# Designing a Minibinder Against YabP

The target is the sporulation protein YabP from Bacillaceae.

Target sequence: MNNVDMKQEHTVSMAGRKTVELTGVQQVERFDSSEFLLQTVMGKLKVRGSGLKMKHFDTVNKKAAIEGRISSFLYVDSSAGKSFFKRSK

Starting binder sequence: SPPGEVLDQLVIRYPDGIVIEILVVRASEDTANIYLWVNKDGESKKYEAPGPVKIEDARRLAKEYADKVHAQQ

A model of the two together, with the target as the first chain:
Amino acid sequence: MNNVDMKQEHTVSMAGRKTVELTGVQQVERFDSSEFLLQTVMGKLKVRGSGLKMKHFDTVNKKAAIEGRISSFLYVDSSAGKSFFKRSK
Amino acid sequence: SPPGEVLDQLVIRYPDGIVIEILVVRASEDTANIYLWVNKDGESKKYEAPGPVKIEDARRLAKEYADKVHAQQ
């Protein structure tokens, strides 16, 4: 996949800590008013806050918009790519 | 089984170009809530199906509700 037109980018754009627009969102793992857990092209993202709602969700374009009171973002380092039983070295 | 776990994620493409995105989200040990986004012309409108429903019925009911919502567009 070397065609730049096929590359998905992950961006985060926040307005007023009330709306966060995200690109490169692949899947939703958790969905509640205090926490979203999203699979993105750059890894698993935990979004925390209060009164959180998914305003926009479009898996064709891999975009999402979260609305509410945003308190934090955390990229979770423990991705599924870790394999201790099949270490290549 | 924690509430808020996403159990299923569906995409339905209609012949008129409308796309409905669906999340089936755990509400209890054996029930789930169903959330829909109707995507048309770059706009997204959110709907919530009546529920919660039994998890074993959730995918079927989600598709039925999506068809009903689509018919109103």

Every structure and binding outcome described here is computed, and none has been measured.

## 1. Candidate L23E

L23E puts a carboxylate in the binder's second strand, where leucine rests against target V28, F31 and F57. With this mutation, the binder is predicted to bind far less strongly. No reliable bound arrangement emerges, probably because burying a charge among these nonpolar side chains is costly.

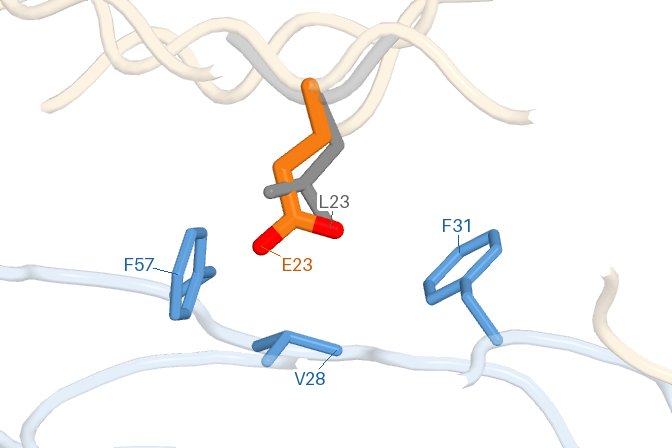
L23E overlaid on the earlier pose, with the old side chain gray, the new one orange, and target V28, F31 and F57 blue. Dashes in these pictures mark polar contacts in a single prediction; a bond that most other predictions lack is treated as absent in the text.

## 2. Candidate P2S

P2S replaces a proline in the binder's N-terminal loop that only grazes target R30. Predicted binding improves, and this candidate becomes the incumbent, the design on which further mutations are made. The serine has no persistent target contact in this model, so the contacts leave the gain unexplained.

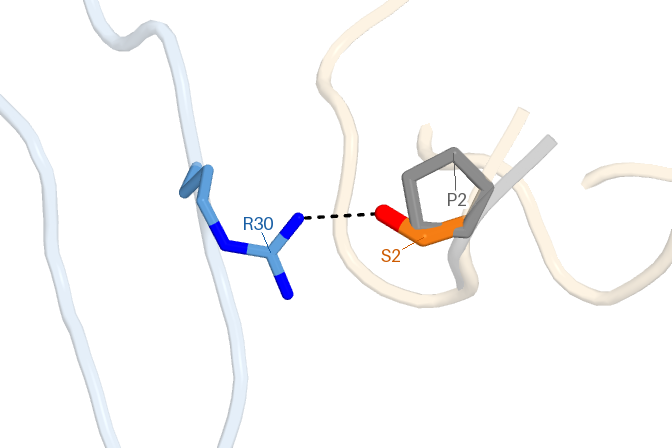
P2S beside target R30.

## 3. Candidate V6I

V6I enlarges a binder loop residue that has no stable target contact in the incumbent. The mutation weakens predicted affinity. Isoleucine lies against target V28, E29, R30 and F31 and forms a backbone hydrogen bond with E29, but the binder shifts. Accommodating the extra bulk may cost more than these contacts return.

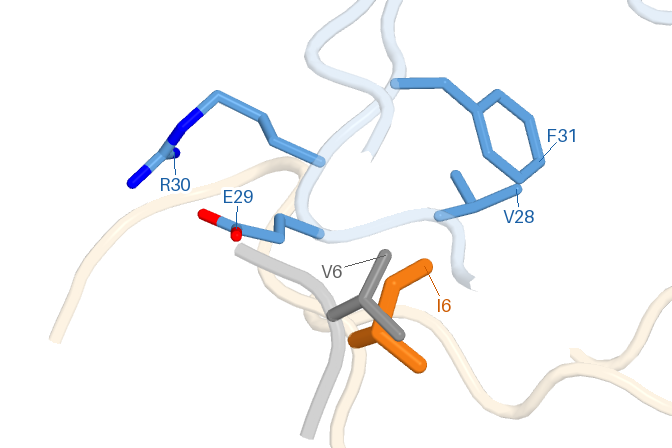
V6I with target V28, E29, R30 and F31.

## 4. Candidate W37Y

W37Y changes the aromatic ring at a third-strand binder position that contacts target F31 and F57. The computed result is a large regression from the incumbent. The binder has no dependable placement, suggesting that tyrosine's smaller ring cannot cover this hydrophobic surface as the indole does.

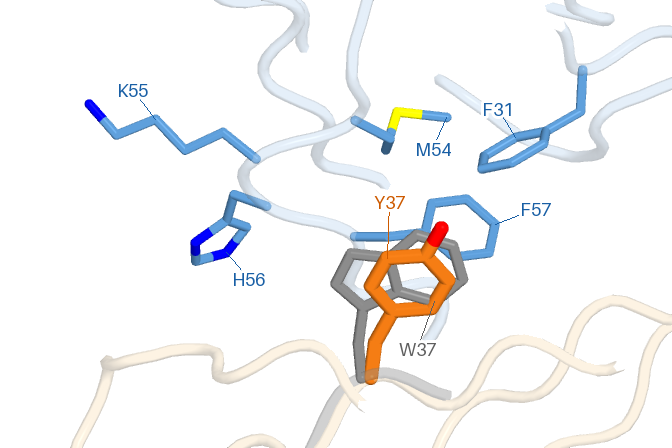
W37Y overlaid on the earlier pose, with target F31, M54, K55, H56 and F57.

## 5. Candidate D8E

D8E lengthens an acidic side chain in the binder's first strand that makes no lasting target contact. The mutated binder is expected to bind more strongly, and D8E joins P2S in the incumbent. Glutamate also lacks a steady partner. The pose shifts, so the benefit may be indirect.

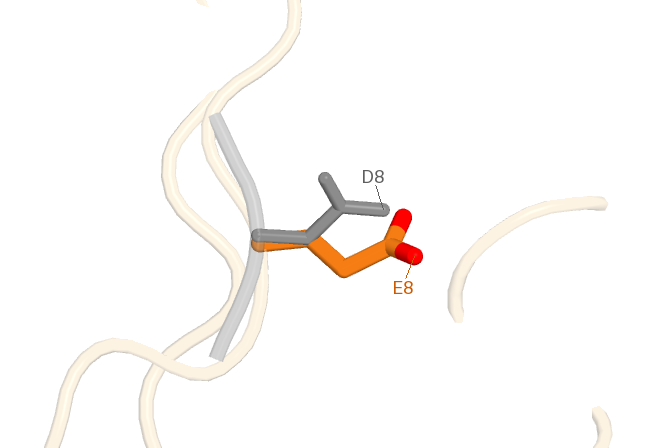
D8E, with no target residue near enough to draw.

## 6. Candidate V25E

V25E introduces a charge in the binder's second strand, where valine leans on target F31. Modelled binding worsens sharply, and no convincing complex forms. As at binder position 23, the likely cause is a carboxylate losing water next to a phenyl ring that cannot compensate.

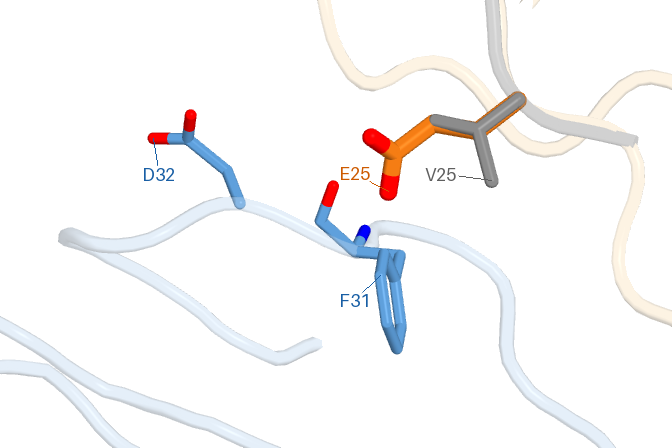
V25E overlaid on the earlier pose, with target F31 and D32.

## 7. Candidate Y35R

Y35R replaces a tyrosine in the binder's third strand that also meets target F31. The mutation greatly weakens predicted affinity and leaves the binder's placement uncertain. A flexible, charged arginine is presumably a poor substitute for a flat ring against phenylalanine.

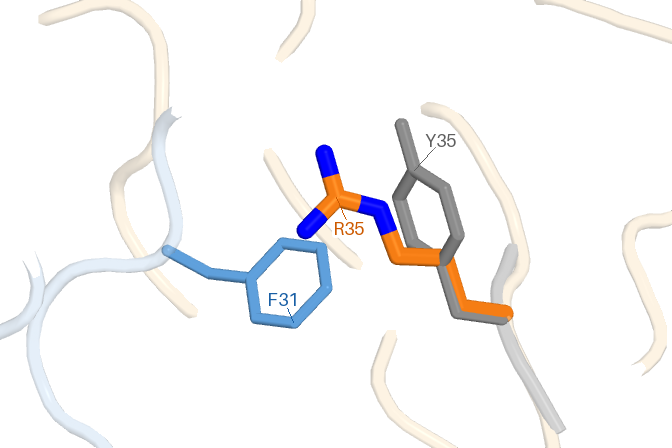
Y35R overlaid on the earlier pose, with target F31.

## 8. Candidate R59K

R59K exchanges basic residues in the binder's helix, at a position with no regular target contact. The prediction shows essentially no change from the incumbent, which is retained. Lysine does not engage the target either, consistent with a conservative swap outside the interface.

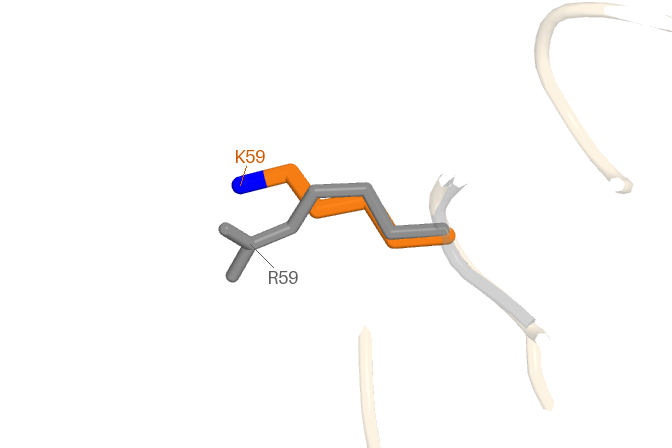
R59K, with no target residue in drawing range.

## 9. Candidate R13D

R13D reverses the charge of a first-strand binder residue that lies against target V60. So mutated, the binder is predicted to bind much less strongly. Aspartate finds no lasting partner, and the binder adopts a different pose. Lost reach toward V60 or altered electrostatics could be responsible.

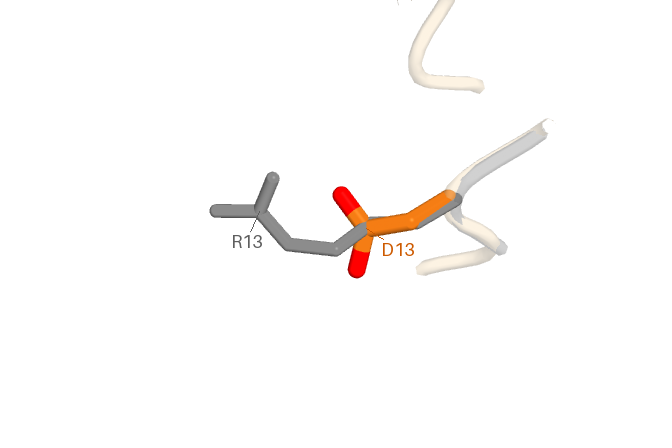
R13D, with the earlier binder overlaid on the new pose.

## 10. Candidate N39A

N39A removes an amide from the binder's third strand that hydrogen-bonds to the backbone of target F57 and touches D58. Computed binding worsens greatly. Alanine makes no stable contact, and binder S44 loses its own bond to the F57 backbone, although binder V11 settles against target T59. The lost hydrogen bonds probably outweigh that gain.

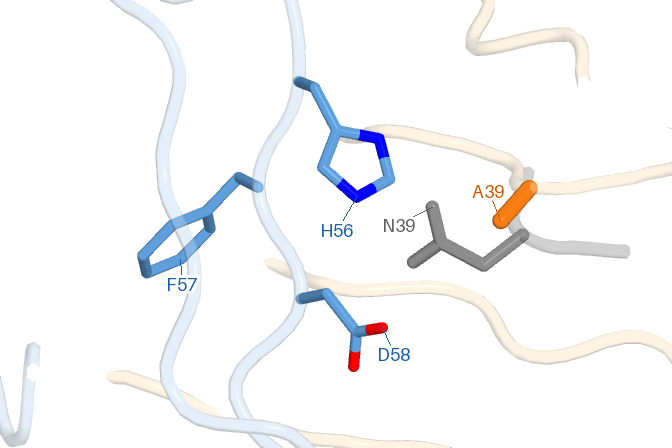
N39A with target H56, F57 and D58.

## 11. Candidate P3E

P3E alters a binder loop residue whose backbone hydrogen-bonds to target R30. The mutation leaves predicted affinity about as it is and is not carried forward. Glutamate keeps that bond, while R30 loses its bond to binder S2 and gains one to the backbone of binder S1. Reliance on main-chain atoms may explain the tolerance.

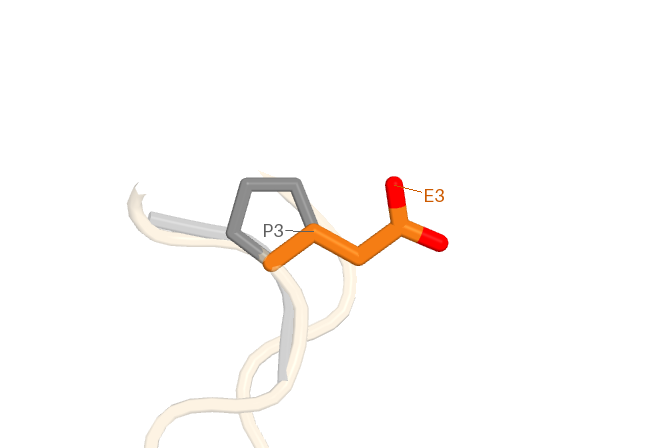
P3E, shown without target residues.

## 12. Candidate N39S

N39S puts a short hydroxyl side chain in place of the binder amide that engages target F57 and D58. The modelled outcome is a large regression from the incumbent. Serine holds no contact, and the bond from binder S44 to target F57 disappears. Binder Q9 also releases target Q26 and Q27. Together with N39A, this suggests that asparagine's reach and geometry matter beyond its polarity.

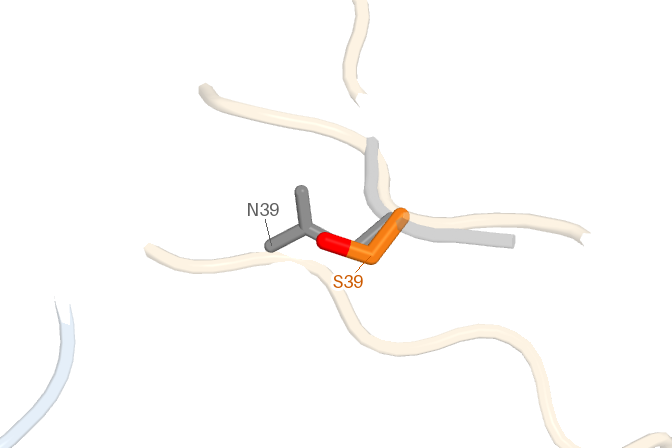
N39S, with the earlier binder superposed on the new pose.

## 13. Candidate K46P

K46P places proline in the binder's fourth strand, where lysine brushes target F31 and M54. This binder is predicted to bind more strongly and becomes the incumbent, retaining P2S and D8E. Proline only skims target M54 and K55, which hardly explains the gain. Although it often disrupts strands, here it may restrain the backbone in a useful shape.

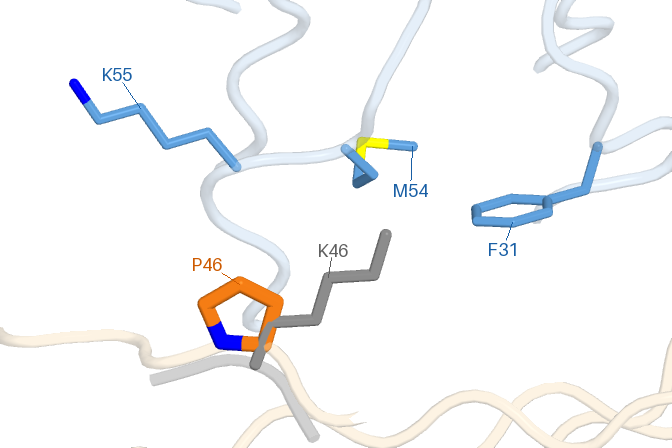
K46P with target F31, M54 and K55.

## 14. Candidate S44M

S44M replaces a serine in the binder's fourth strand that touches target H56 and hydrogen-bonds to the F57 backbone. Predicted binding worsens severely. Methionine keeps no steady contact, binder N39 loses target F57 and D58, and binder Q9 loses its bond to target Q26. Positions 39 and 44 of the binder appear to support each other, since mutating either undoes the other's bond.

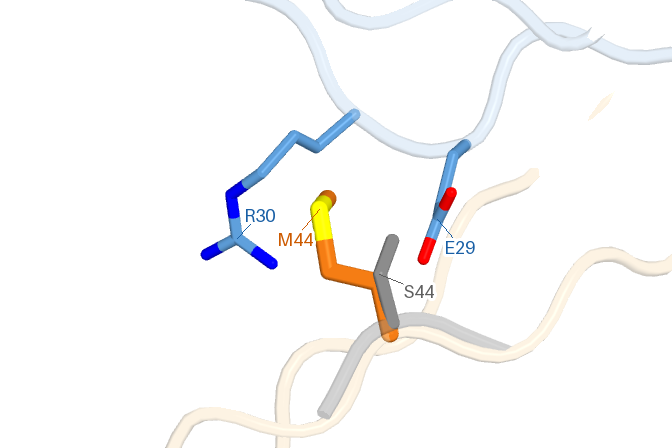
S44M, with the earlier binder overlaid on the new pose beside target E29 and R30.

## 15. Candidate V6A

V6A trims the binder's loop valine, which in the present incumbent contacts target V28, E29 and R30 and pairs with the E29 backbone. Computed affinity stays about the same, and the incumbent stands. Alanine preserves the backbone bond and the V28 and E29 contacts, though not R30, while binder L23 loses touch with target F57. The main chain seems to matter more here than valine's branches.

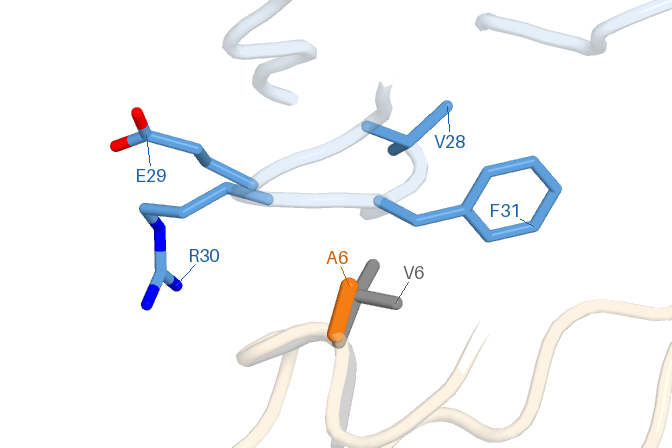
V6A with target V28, E29, R30 and F31.

## 16. Candidate V6N

V6N puts an amide at the same binder position, against target V28, E29 and R30. The prediction is a regression from the incumbent. Asparagine touches V28 and E29, keeps the backbone pairing and adds a hydrogen bond to the V28 backbone. However, binder Q9 loses its bonds to target Q26 and V28 and its contact with Q27, so the two amides may compete.

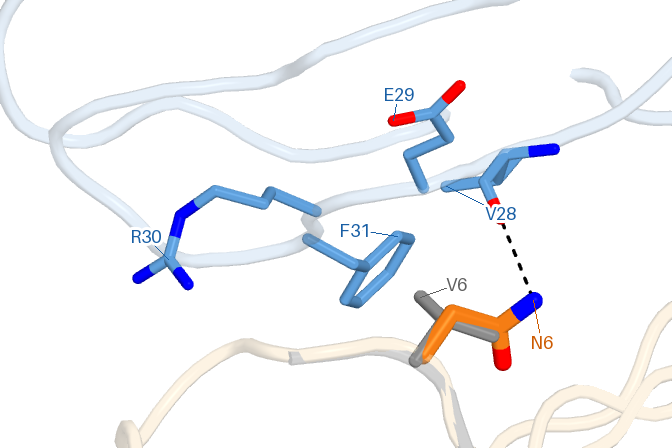
V6N with target V28, E29, R30 and F31.

## 17. Candidate E21R

E21R reverses a charge in the binder's second strand. The glutamate lies along target F57, D58 and T59, close to the like charge of D58, and hydrogen-bonds to both the backbone and side chain of T59. With arginine, the binder is expected to bind far less strongly. It takes a different pose, with R21 against target R30 and F31 and bonded to the F31 backbone. The T59 bonds are probably worth more than any relief from repulsion.

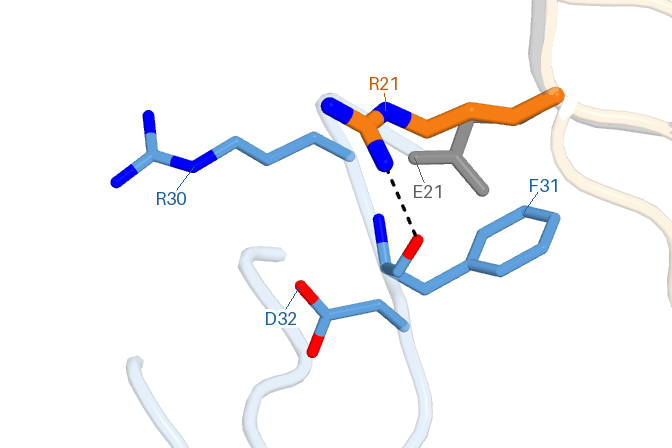
E21R, with the earlier binder overlaid on the new pose beside target R30, F31 and D32.

## 18. Candidate V11Q

V11Q replaces a valine in the binder's first strand that has only glancing contact with target T59. Modelled binding worsens. Glutamine has no consistent partner, and the binder sits differently. So faint a contact explains little, but losing a strand-favoring, β-branched residue may contribute.

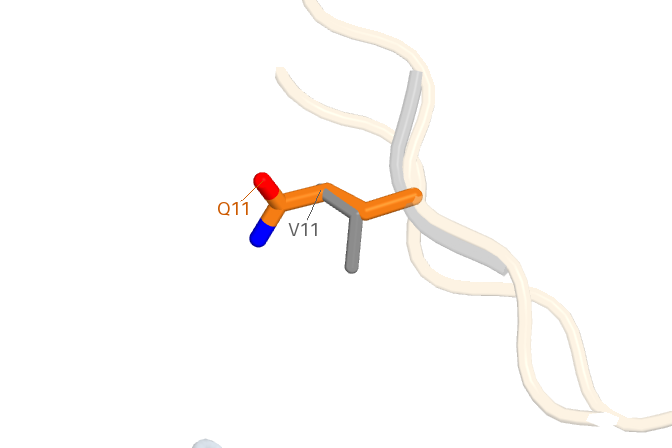
V11Q, with the earlier binder superposed on the new pose.

## The resulting design and the target's preferences

The best design carries P2S, D8E and K46P and is predicted to bind far better than the starting binder, with a confidently modelled interface.

Final binder sequence: SSPGEVLEQLVIRYPDGIVIEILVVRASEDTANIYLWVNKDGESKPYEAPGPVKIEDARRLAKEYADKVHAQQ

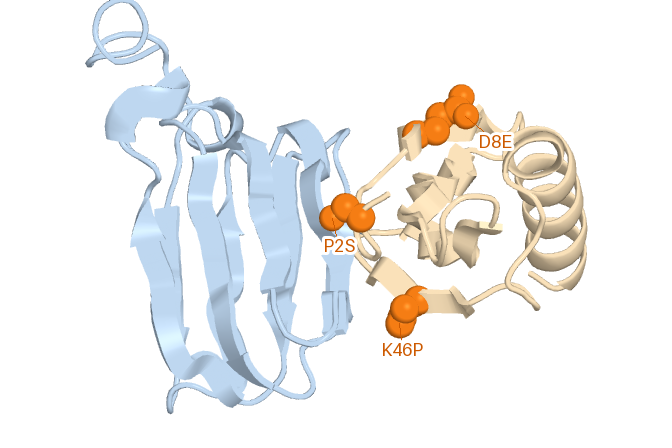
The final complex, with the target pale blue, the binder pale orange and side chains that differ from the start as orange spheres.

The predictions favor a hydrophobic center over target F31 and F57, with aliphatic residues at binder L23 and V25, an aromatic ring at Y35 and the full indole at W37. Beside it, they favor precisely placed polar groups: binder N39 and S44 bonding to the backbone of target F57, and binder E21 to target T59. Binder R13 and V11 are also best retained, for less certain reasons.

Along the target's Q26–F31 strand, binder G4 and V6 supply backbone pairing and Q9 bonds through its amide, although G4 and Q9 are untested by mutation. Position 6 suits a small nonpolar residue, valine or alanine, and position 3 tolerates glutamate.

The models disfavor charge in the hydrophobic center, a shorter side chain at binder position 39, methionine at 44, and charge reversal at 13 or 21. All three gains arise where direct contact is faint or absent when the mutation is made, so the predictions favor preserving the center and varying its periphery.